User: The target is a PcfJ domain-containing protein from Alistipes.

Target sequence: MRKEDLQRKMQQAQAAEEQFRELKSRFFGISFADGTIRVRVLQSVAEHLLEGELMHHCVFTNNYYARPESLILTAQIGEQHIETIEVSLETFQIVQSRGVCNRPTAYHDRIIGLVEQNMEQIRRCASA

Starting nanobody, numbered sequentially along the chain: EVQLVESGGGLVQAGGSLRLSCVASGITLDSSPLAWYRQPPGNERDWVATIVRGVTNYADSVKGRFTVSRDNAKNTLYLQMNSLEPEDTATYYCWDSYHFIWGQGTLVTVSS

The two are predicted to dock like this:
Amino acid sequence: MRKEDLQRKMQQAQAAEEQFRELKSRFFGISFADGTIRVRVLQSVAEHLLEGELMHHCVFTNNYYARPESLILTAQIGEQHIETIEVSLETFQIVQSRGVCNRPTAYHDRIIGLVEQNMEQIRRCASA
Amino acid sequence: EVQLVESGGGLVQAGGSLRLSCVASGITLDSSPLAWYRQPPGNERDWVATIVRGVTNYADSVKGRFTVSRDNAKNTLYLQMNSLEPEDTATYYCWDSYHFIWGQGTLVTVSS
Repeated sequence: MRKEDLQRKMQQAQAAEEQFRELKSRFFGISFADGTIRVRVLQSVAEHLLEGELMHHCVFTNNYYARPESLILTAQIGEQHIETIEVSLETFQIVQSRGVCNRPTAYHDRIIGLVEQNMEQIRRCASA
Repeated sequence: EVQLVESGGGLVQAGGSLRLSCVASGITLDSSPLAWYRQPPGNERDWVATIVRGVTNYADSVKGRFTVSRDNAKNTLYLQMNSLEPEDTATYYCWDSYHFIWGQGTLVTVSS
């Protein structure tokens, strides 16, 4: 990405942070792990931008941070981002889980299982 | 009790316009983030637009054609839909993001 394009996206992200917090802050701090893989809720629009940049997908440019029904999580092993997960806050189901360039990884089934096993935590925060 | 009631749907020719209404009760428009969604026949519900404290965001497919607005005196959220295309055919729903409630929906059919 050219430096000017990144600067523009960072300014866009900063401008959206307050609205994002109003939509999603009840879910901040949600994190769960299976010993190796940690999954956590993205807590800022800037994190959506970073996730899209690291993973070469459109999570930021498709405005998921502004979609009330979309909760975006990242799956990591150490500092390595493995997959980006979308959970529906309407149905509490996984909409998609994608690795770099929108491809699933070797960890895909484990990530799906881990998110499904912890969905009630997400559901409870939506009801609080 | 919080309720959202949509209206204004109907049959319209491609290129035409409609304005949908969503009347909120039990909340003011400034107290909850609100959104419009649509569910095309046989498909999943898709996000259309969000309004949070007067700031709006739109799905790319409707940007420049649809406008979300509110009338505080009537506690009503509007969706102005212009340059309608057959692909806009769907049941349109209001969503309250704080209370996690839907309206009942209003059907829009765009004929070619």

Reply: All structures and binding changes here are computed, not measured, and reflect how a prediction model rates each variant's interface.

User: What does R53K do in the nanobody's CDR2?

Reply: It ranks about level with the starting design. R53 rests against the target's E22 and forms a salt bridge with it. K53 does the same and also pairs with the target's E18. Either positive side chain seems to suit this acidic stretch of helix, and the added pairing brings no clear gain. The starting design remains the template, the best so far, on which each mutant is built.

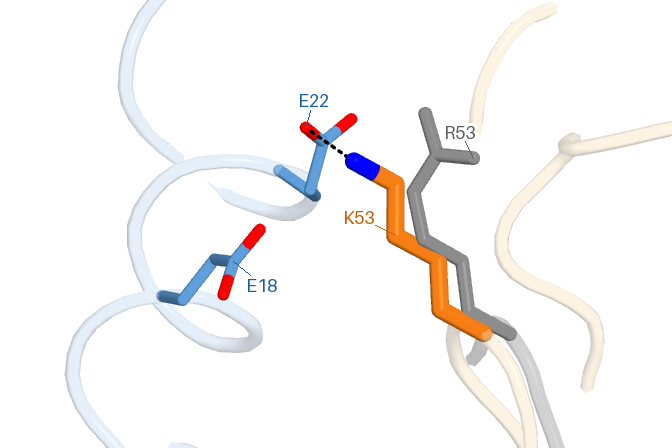
R53K beside the target's E18 and E22, with the old side chain in gray, the new one in orange and target residues in blue. In every panel, a dashed line is a polar contact in that particular model; a bond that most other predictions lack is treated as absent in the text.

User: What about Y98Q, in CDR3?

Reply: Predicted binding is essentially unchanged, so Y98 stays. Both residues hydrogen bond to the target's R26 through their own backbone, which probably explains why the ring is dispensable. Elsewhere, the nanobody's Y37 gains contact with the target's P68.

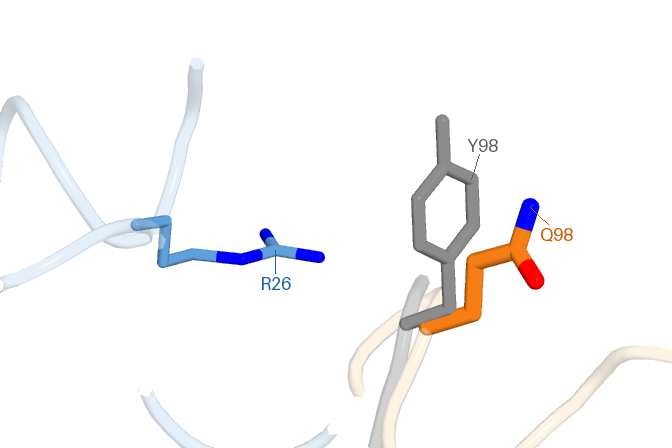
Y98Q with the target's R26.

User: How does T50Y fare in CDR2?

Reply: It scores below the template and is dropped. T50 lies against the target's L23 and hydrogen bonds to the backbone of its A66. The mutant cannot be placed reliably on the target, so its contacts are unknown. A tyrosine ring may be too large for a spot where a short hydroxyl side chain reaches the target's main chain.

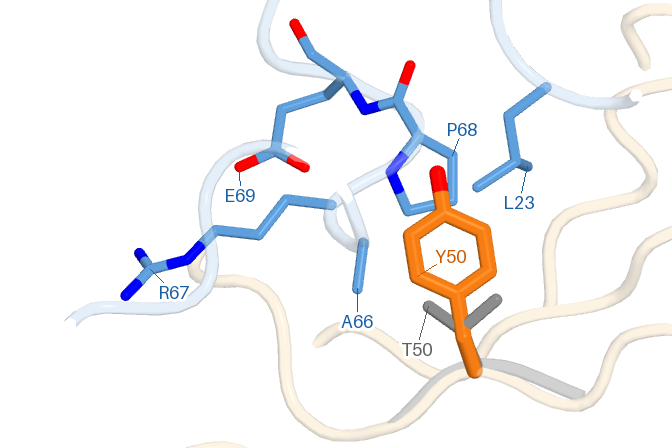
T50Y overlaid on the template's pose, with the target's L23 and A66 to E69.

User: And S97L together with Y98F, both in CDR3?

Reply: The pair is expected to be a weaker binder and is not kept. In the template, S97 only grazes the target's L23, R26 and P68, while Y98 makes its backbone bond to R26. The mutant has no dependable predicted arrangement. Since position 98 tolerates glutamine, crowding by leucine at 97 is the likelier cause, though the substitutions are not separated here.

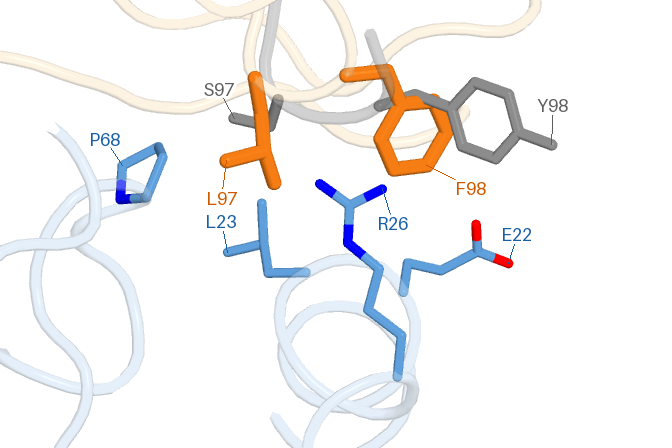
S97L and Y98F with the target's E22, L23, R26 and P68.

User: What happens with T50N?

Reply: This mutant ranks lower, and T50 stays. Its position on the target is uncertain, so there is no telling whether asparagine replaces threonine's bond to the target's A66 or its contact with L23. Asparagine is also fairly small and polar, which suggests that the site depends on threonine's particular shape as well as its polarity.

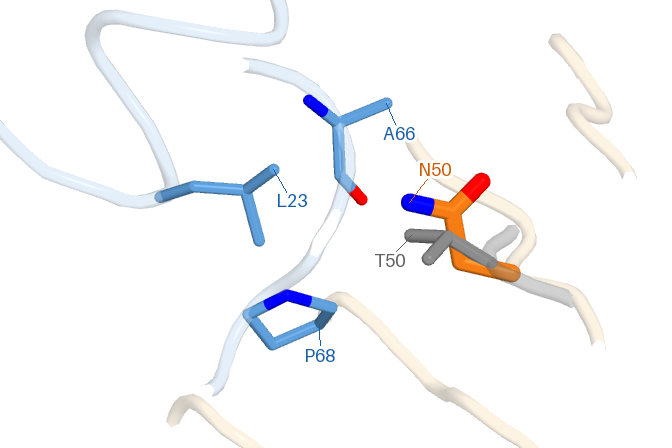
T50N superimposed on the template's pose, near the target's L23, A66 and P68.

User: What does F100R do in CDR3?

Reply: It is predicted to bind more tightly and becomes the template. F100 sits against the target's R26, F27 and A126. R100 still touches A126, but now meets F92 and hydrogen bonds to the backbone of L89 and E90. Arginine plausibly suits this loop because its long stem can lie along nonpolar groups while its tip reaches backbone oxygens.

Other contacts shift too. The nanobody's Y37 gains the target's P68 but loses a hydrogen bond to E69, its Y58 backbone bonds to the target's N63, and its W102 bonds to the target's E90. T50 loses touch with the target's L23, and Y98 loses its bond to the target's R26.

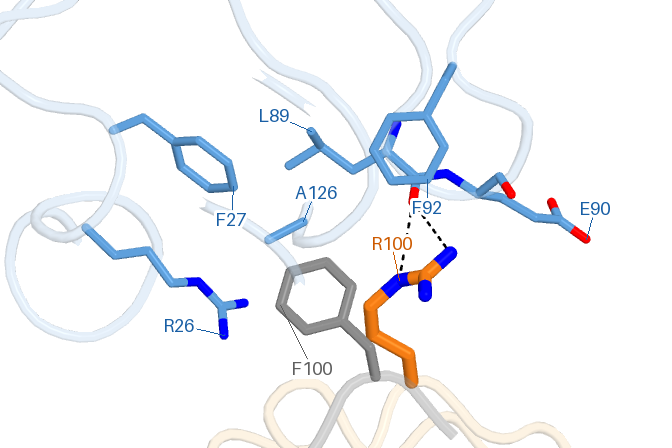
F100R among the target's R26, F27, L89, E90, F92 and A126.

User: What if that position becomes methionine, R100M?

Reply: The substitution is computed to be unfavorable, so R100 is retained. M100 touches the target's L89 and A126 but gives up F92 and the backbone hydrogen bonds. Methionine is long and flexible too, so arginine's polar tip appears to be what matters.

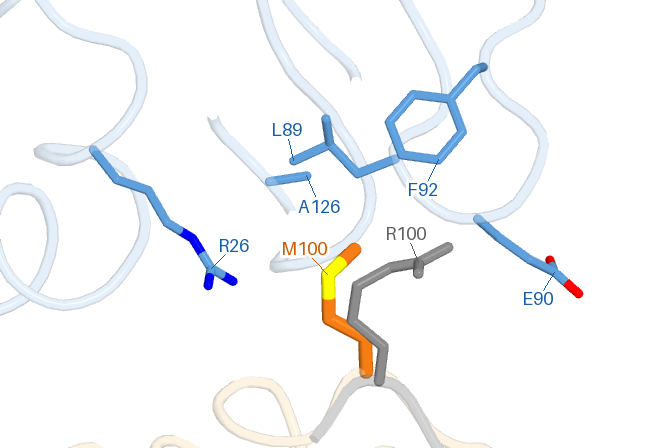
R100M with the target's R26, L89, E90, F92 and A126.

User: How about P33T, in CDR1?

Reply: It scores below the template and is set aside. Proline and threonine both lie against the target's L23, so the contacts do not explain the drop. Proline's rigidity may help hold the loop in shape.

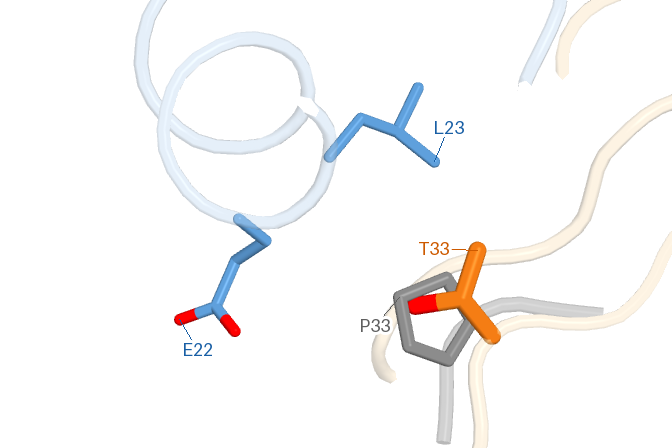
P33T next to the target's E22 and L23.

User: What about combining T50N with S97K?

Reply: That mutant ranks far lower, leaving the template as it is. T50 supplies the bond to the target's A66 backbone, and S97 just brushes its L23, R26 and P68. No reliable complex emerges with both replaced. T50N already ranks lower alone on the starting design, and lysine might add crowding or repel the target's R26, but its share is unknown.

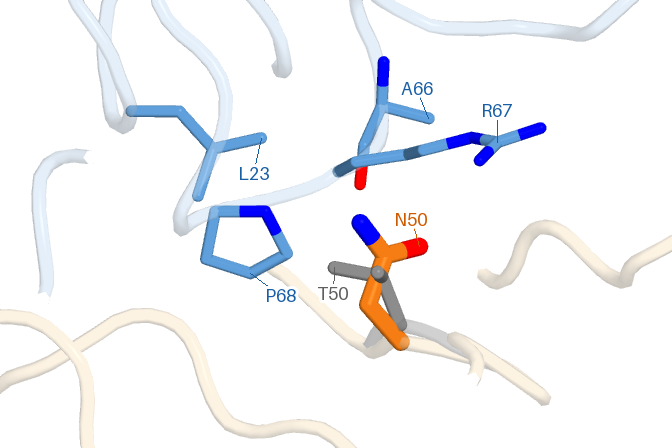
The T50N substitution of this pair, overlaid on the template's pose near the target's L23, A66, R67 and P68.

User: What does V52H do in CDR2?

Reply: It is predicted to bind more weakly, so V52 stays. Valine nestles against the target's Q19, E22 and L23. Histidine keeps Q19 and E22 but loses L23, and a new bond from the nanobody's V55 backbone to Q19 evidently does not compensate. A compact nonpolar side chain seems the better partner for that leucine.

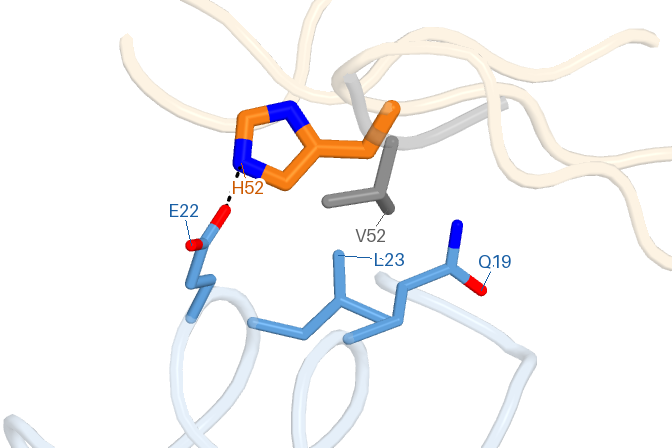
V52H against the target's Q19, E22 and L23.

User: And P33I with S97L?

Reply: Together they score far below the template, and neither is kept. P33 ordinarily touches the target's L23, with S97 at the fringe of L23, R26 and P68. The prediction cannot settle where this mutant sits. Larger side chains at both positions could overfill the space around L23, but either might be responsible.

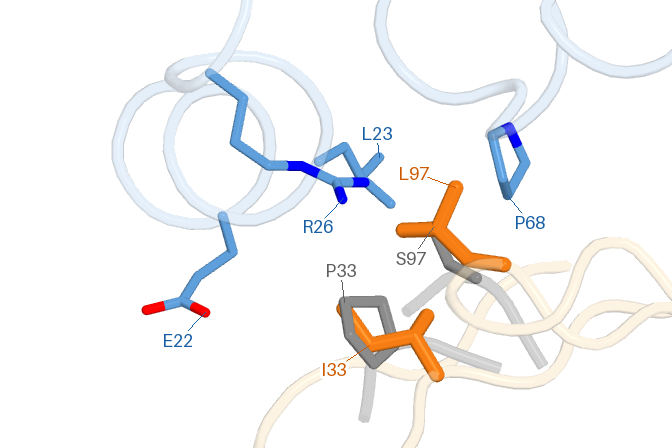
P33I and S97L with the target's E22, L23, R26 and P68.

User: How do P33Y and R100I fare together?

Reply: The mutant is expected to be a much weaker binder and is discarded. It has no trustworthy placement on the target. Tyrosine puts a large ring where P33 meets the target's L23, and isoleucine cannot make R100's bonds to the target's L89 and E90 backbone. Both may hurt, as other single substitutions at each position do.

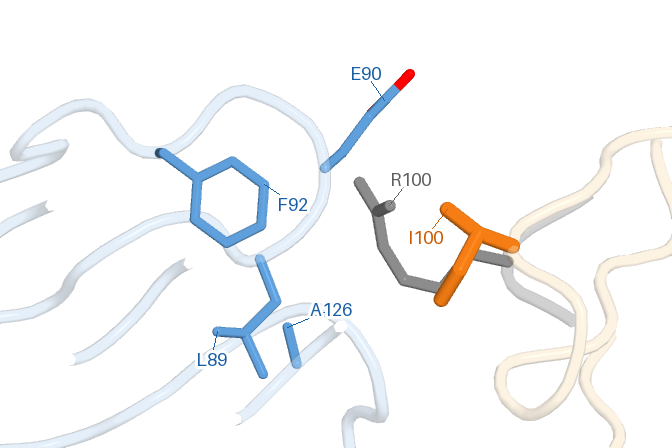
The R100I substitution of this pair, superimposed on the template's pose by the target's L89, E90, F92 and A126.

User: What happens with W95M, in CDR3?

Reply: It ranks far higher and becomes the new template. W95 contacts the target's P68, whereas M95 lies along both P68 and E69. The nanobody's S97 also settles against P68, although its W102 loses the hydrogen bond to the target's E90. A slimmer, flexible, nonpolar side chain probably lets this target loop seat more snugly than the rigid indole does.

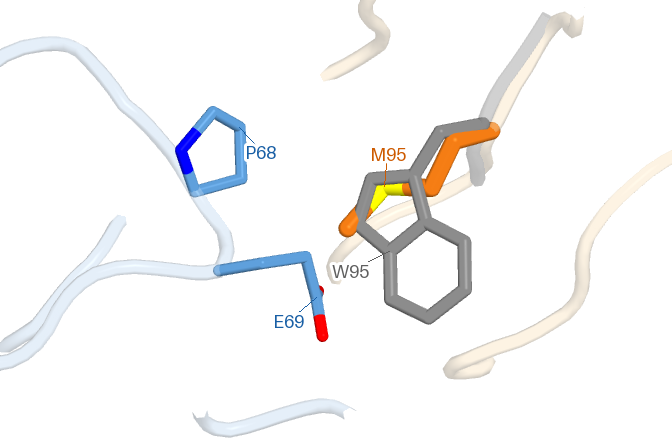
W95M with the target's P68 and E69.

User: What does R100S do on this template?

Reply: Predicted binding weakens, and arginine is kept. Here R100 bonds to the target's L89 backbone and touches its A126, while S100 makes no consistent contact. The nanobody's Y98 gains a hydrogen bond to the target's E22, but its S97 comes away from the target's P68. Serine can hydrogen bond, yet it is apparently too short to do so here.

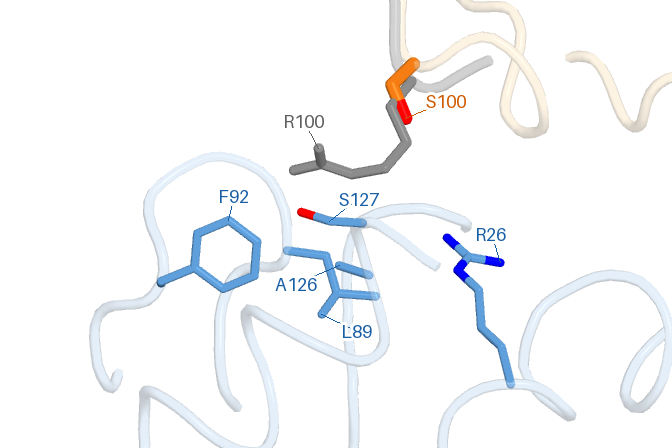
R100S with the target's R26, L89, F92, A126 and S127.

User: How about S97T?

Reply: It is computed to be unfavorable, so S97 remains. Threonine keeps serine's contact with the target's P68 and adds L23, but the nanobody's M95 loses P68. Even one extra methyl group may disturb the neighboring fit, which agrees with the lower ranks of the pairs carrying leucine or lysine here.

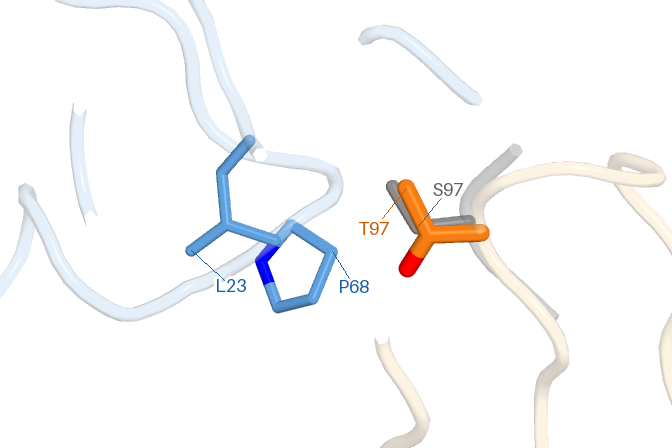
S97T beside the target's L23 and P68.

User: And R100F, which restores the starting residue?

Reply: This mutant scores below the template and is not carried forward. F100 now lies against the target's P68, E69 and L89, without arginine's backbone bond or its contact with A126. The nanobody's Y98 gains the target's R26, but its M95 and W102 lose contact with the target's E69, and its Y37 loses the bond to E69's backbone. The ring seems to intrude on a loop that other residues already hold.

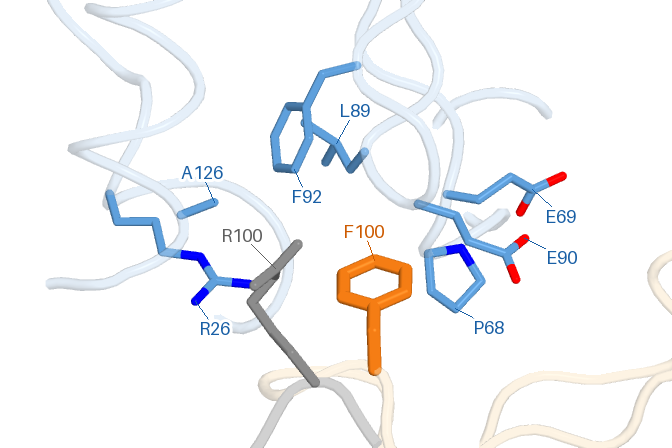
R100F with the target's R26, P68, E69, L89, E90, F92 and A126.

User: What about M95H?

Reply: It ranks lower, so methionine stays. H95 keeps the contacts with the target's P68 and E69 and even adds a hydrogen bond to E69, so the contacts alone do not account for the result. With both tryptophan and histidine below methionine, a flexible nonpolar chain may fit better than a rigid ring.

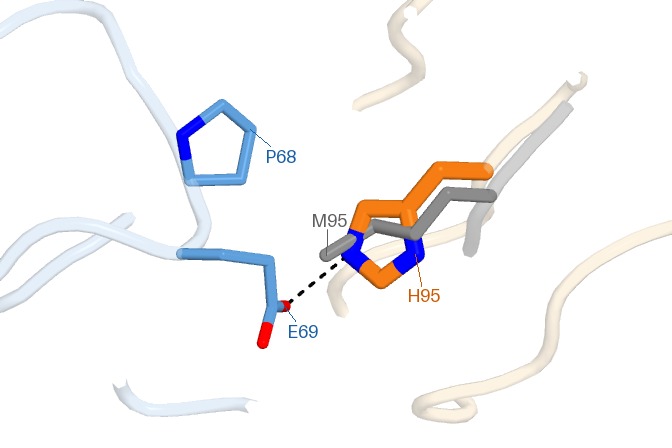
M95H next to the target's P68 and E69.

User: What do R53M and Y98R do together?

Reply: The pair is predicted to bind more tightly, and both substitutions enter the template. Position 53 gives up its salt bridge with the target's E22, and the methionine lies against E18 and Q19. Meanwhile position 98, which only skims the target's R26 as tyrosine, takes over the salt bridge as arginine. The nanobody's T50 gains the target's P68, though its R100 comes close to the like-charged R26 of the target. Pairing E22 from CDR3 while CDR2 covers the helix may be the better arrangement, but neither substitution can be credited alone.

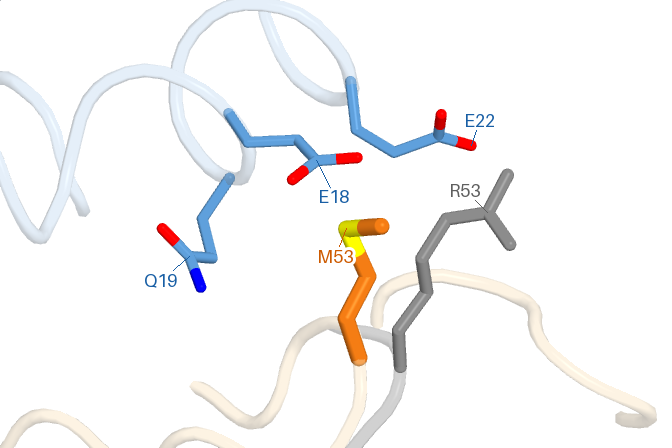
The R53M substitution of this pair, with the target's E18, Q19 and E22.

User: How does T50I fare?

Reply: It scores far below the template, and T50 is kept. Threonine bonds to the target's A66 backbone and touches its P68, while the isoleucine mutant cannot be positioned with any certainty. Isoleucine shares threonine's branching but is larger and has no hydroxyl. Taken with tyrosine and asparagine, this suggests that the site needs both the size and the hydroxyl placement of threonine.

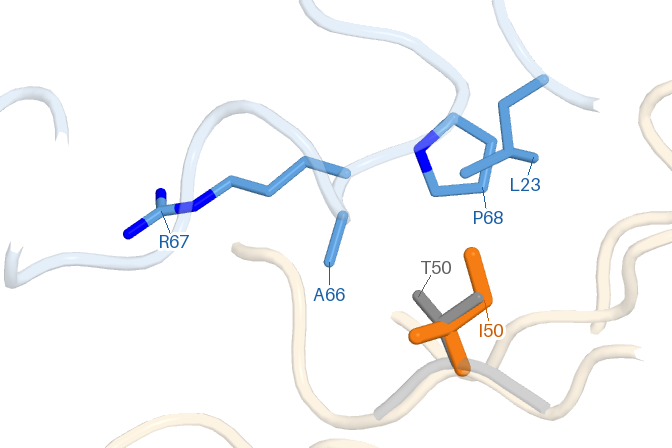
T50I overlaid on the template's pose, with the target's L23, A66, R67 and P68.

User: Which design ranks highest overall?

Reply: The one carrying R53M, W95M, Y98R and F100R. It ranks far higher than the starting design, and its interface is predicted with confidence.

Its sequence is: EVQLVESGGGLVQAGGSLRLSCVASGITLDSSPLAWYRQPPGNERDWVATIVMGVTNYADSVKGRFTVSRDNAKNTLYLQMNSLEPEDTATYYCMDSRHRIWGQGTLVTVSS

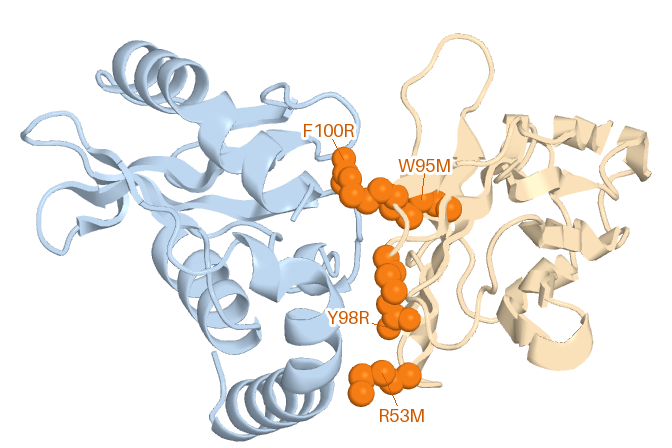
The whole final complex, with the target in pale blue, the nanobody in pale orange and the side chains that differ from the start as orange spheres.

User: What does this target want from a binder?

Reply: The predictions favor a close fit around the target's A66 to E69 loop. That means flexible, nonpolar methionine at nanobody position 95, a small serine at 97, and threonine at 50 to bond with the A66 backbone. The nanobody's A35, Y37, W47 and N57 also line this loop, and its R45 and W102 meet the target's E90, although none of these is varied here.

Along the target's E18 to L23 helix, the predictions favor compact nonpolar residues, P33 and V52, against L23, and a positive partner for E22. The highest-ranked arrangement supplies that charge from R98, in combination with M53. At position 100 they favor arginine, long and polar enough to bond with the target's L89 backbone, over serine, methionine or phenylalanine.

They disfavor replacing T50 or P33, enlarging S97, and putting histidine at 52 or an aromatic ring at 95. An added hydrogen bond or contact is no guarantee of tighter predicted binding, especially when it costs an existing contact with the target's L23, P68 or E69.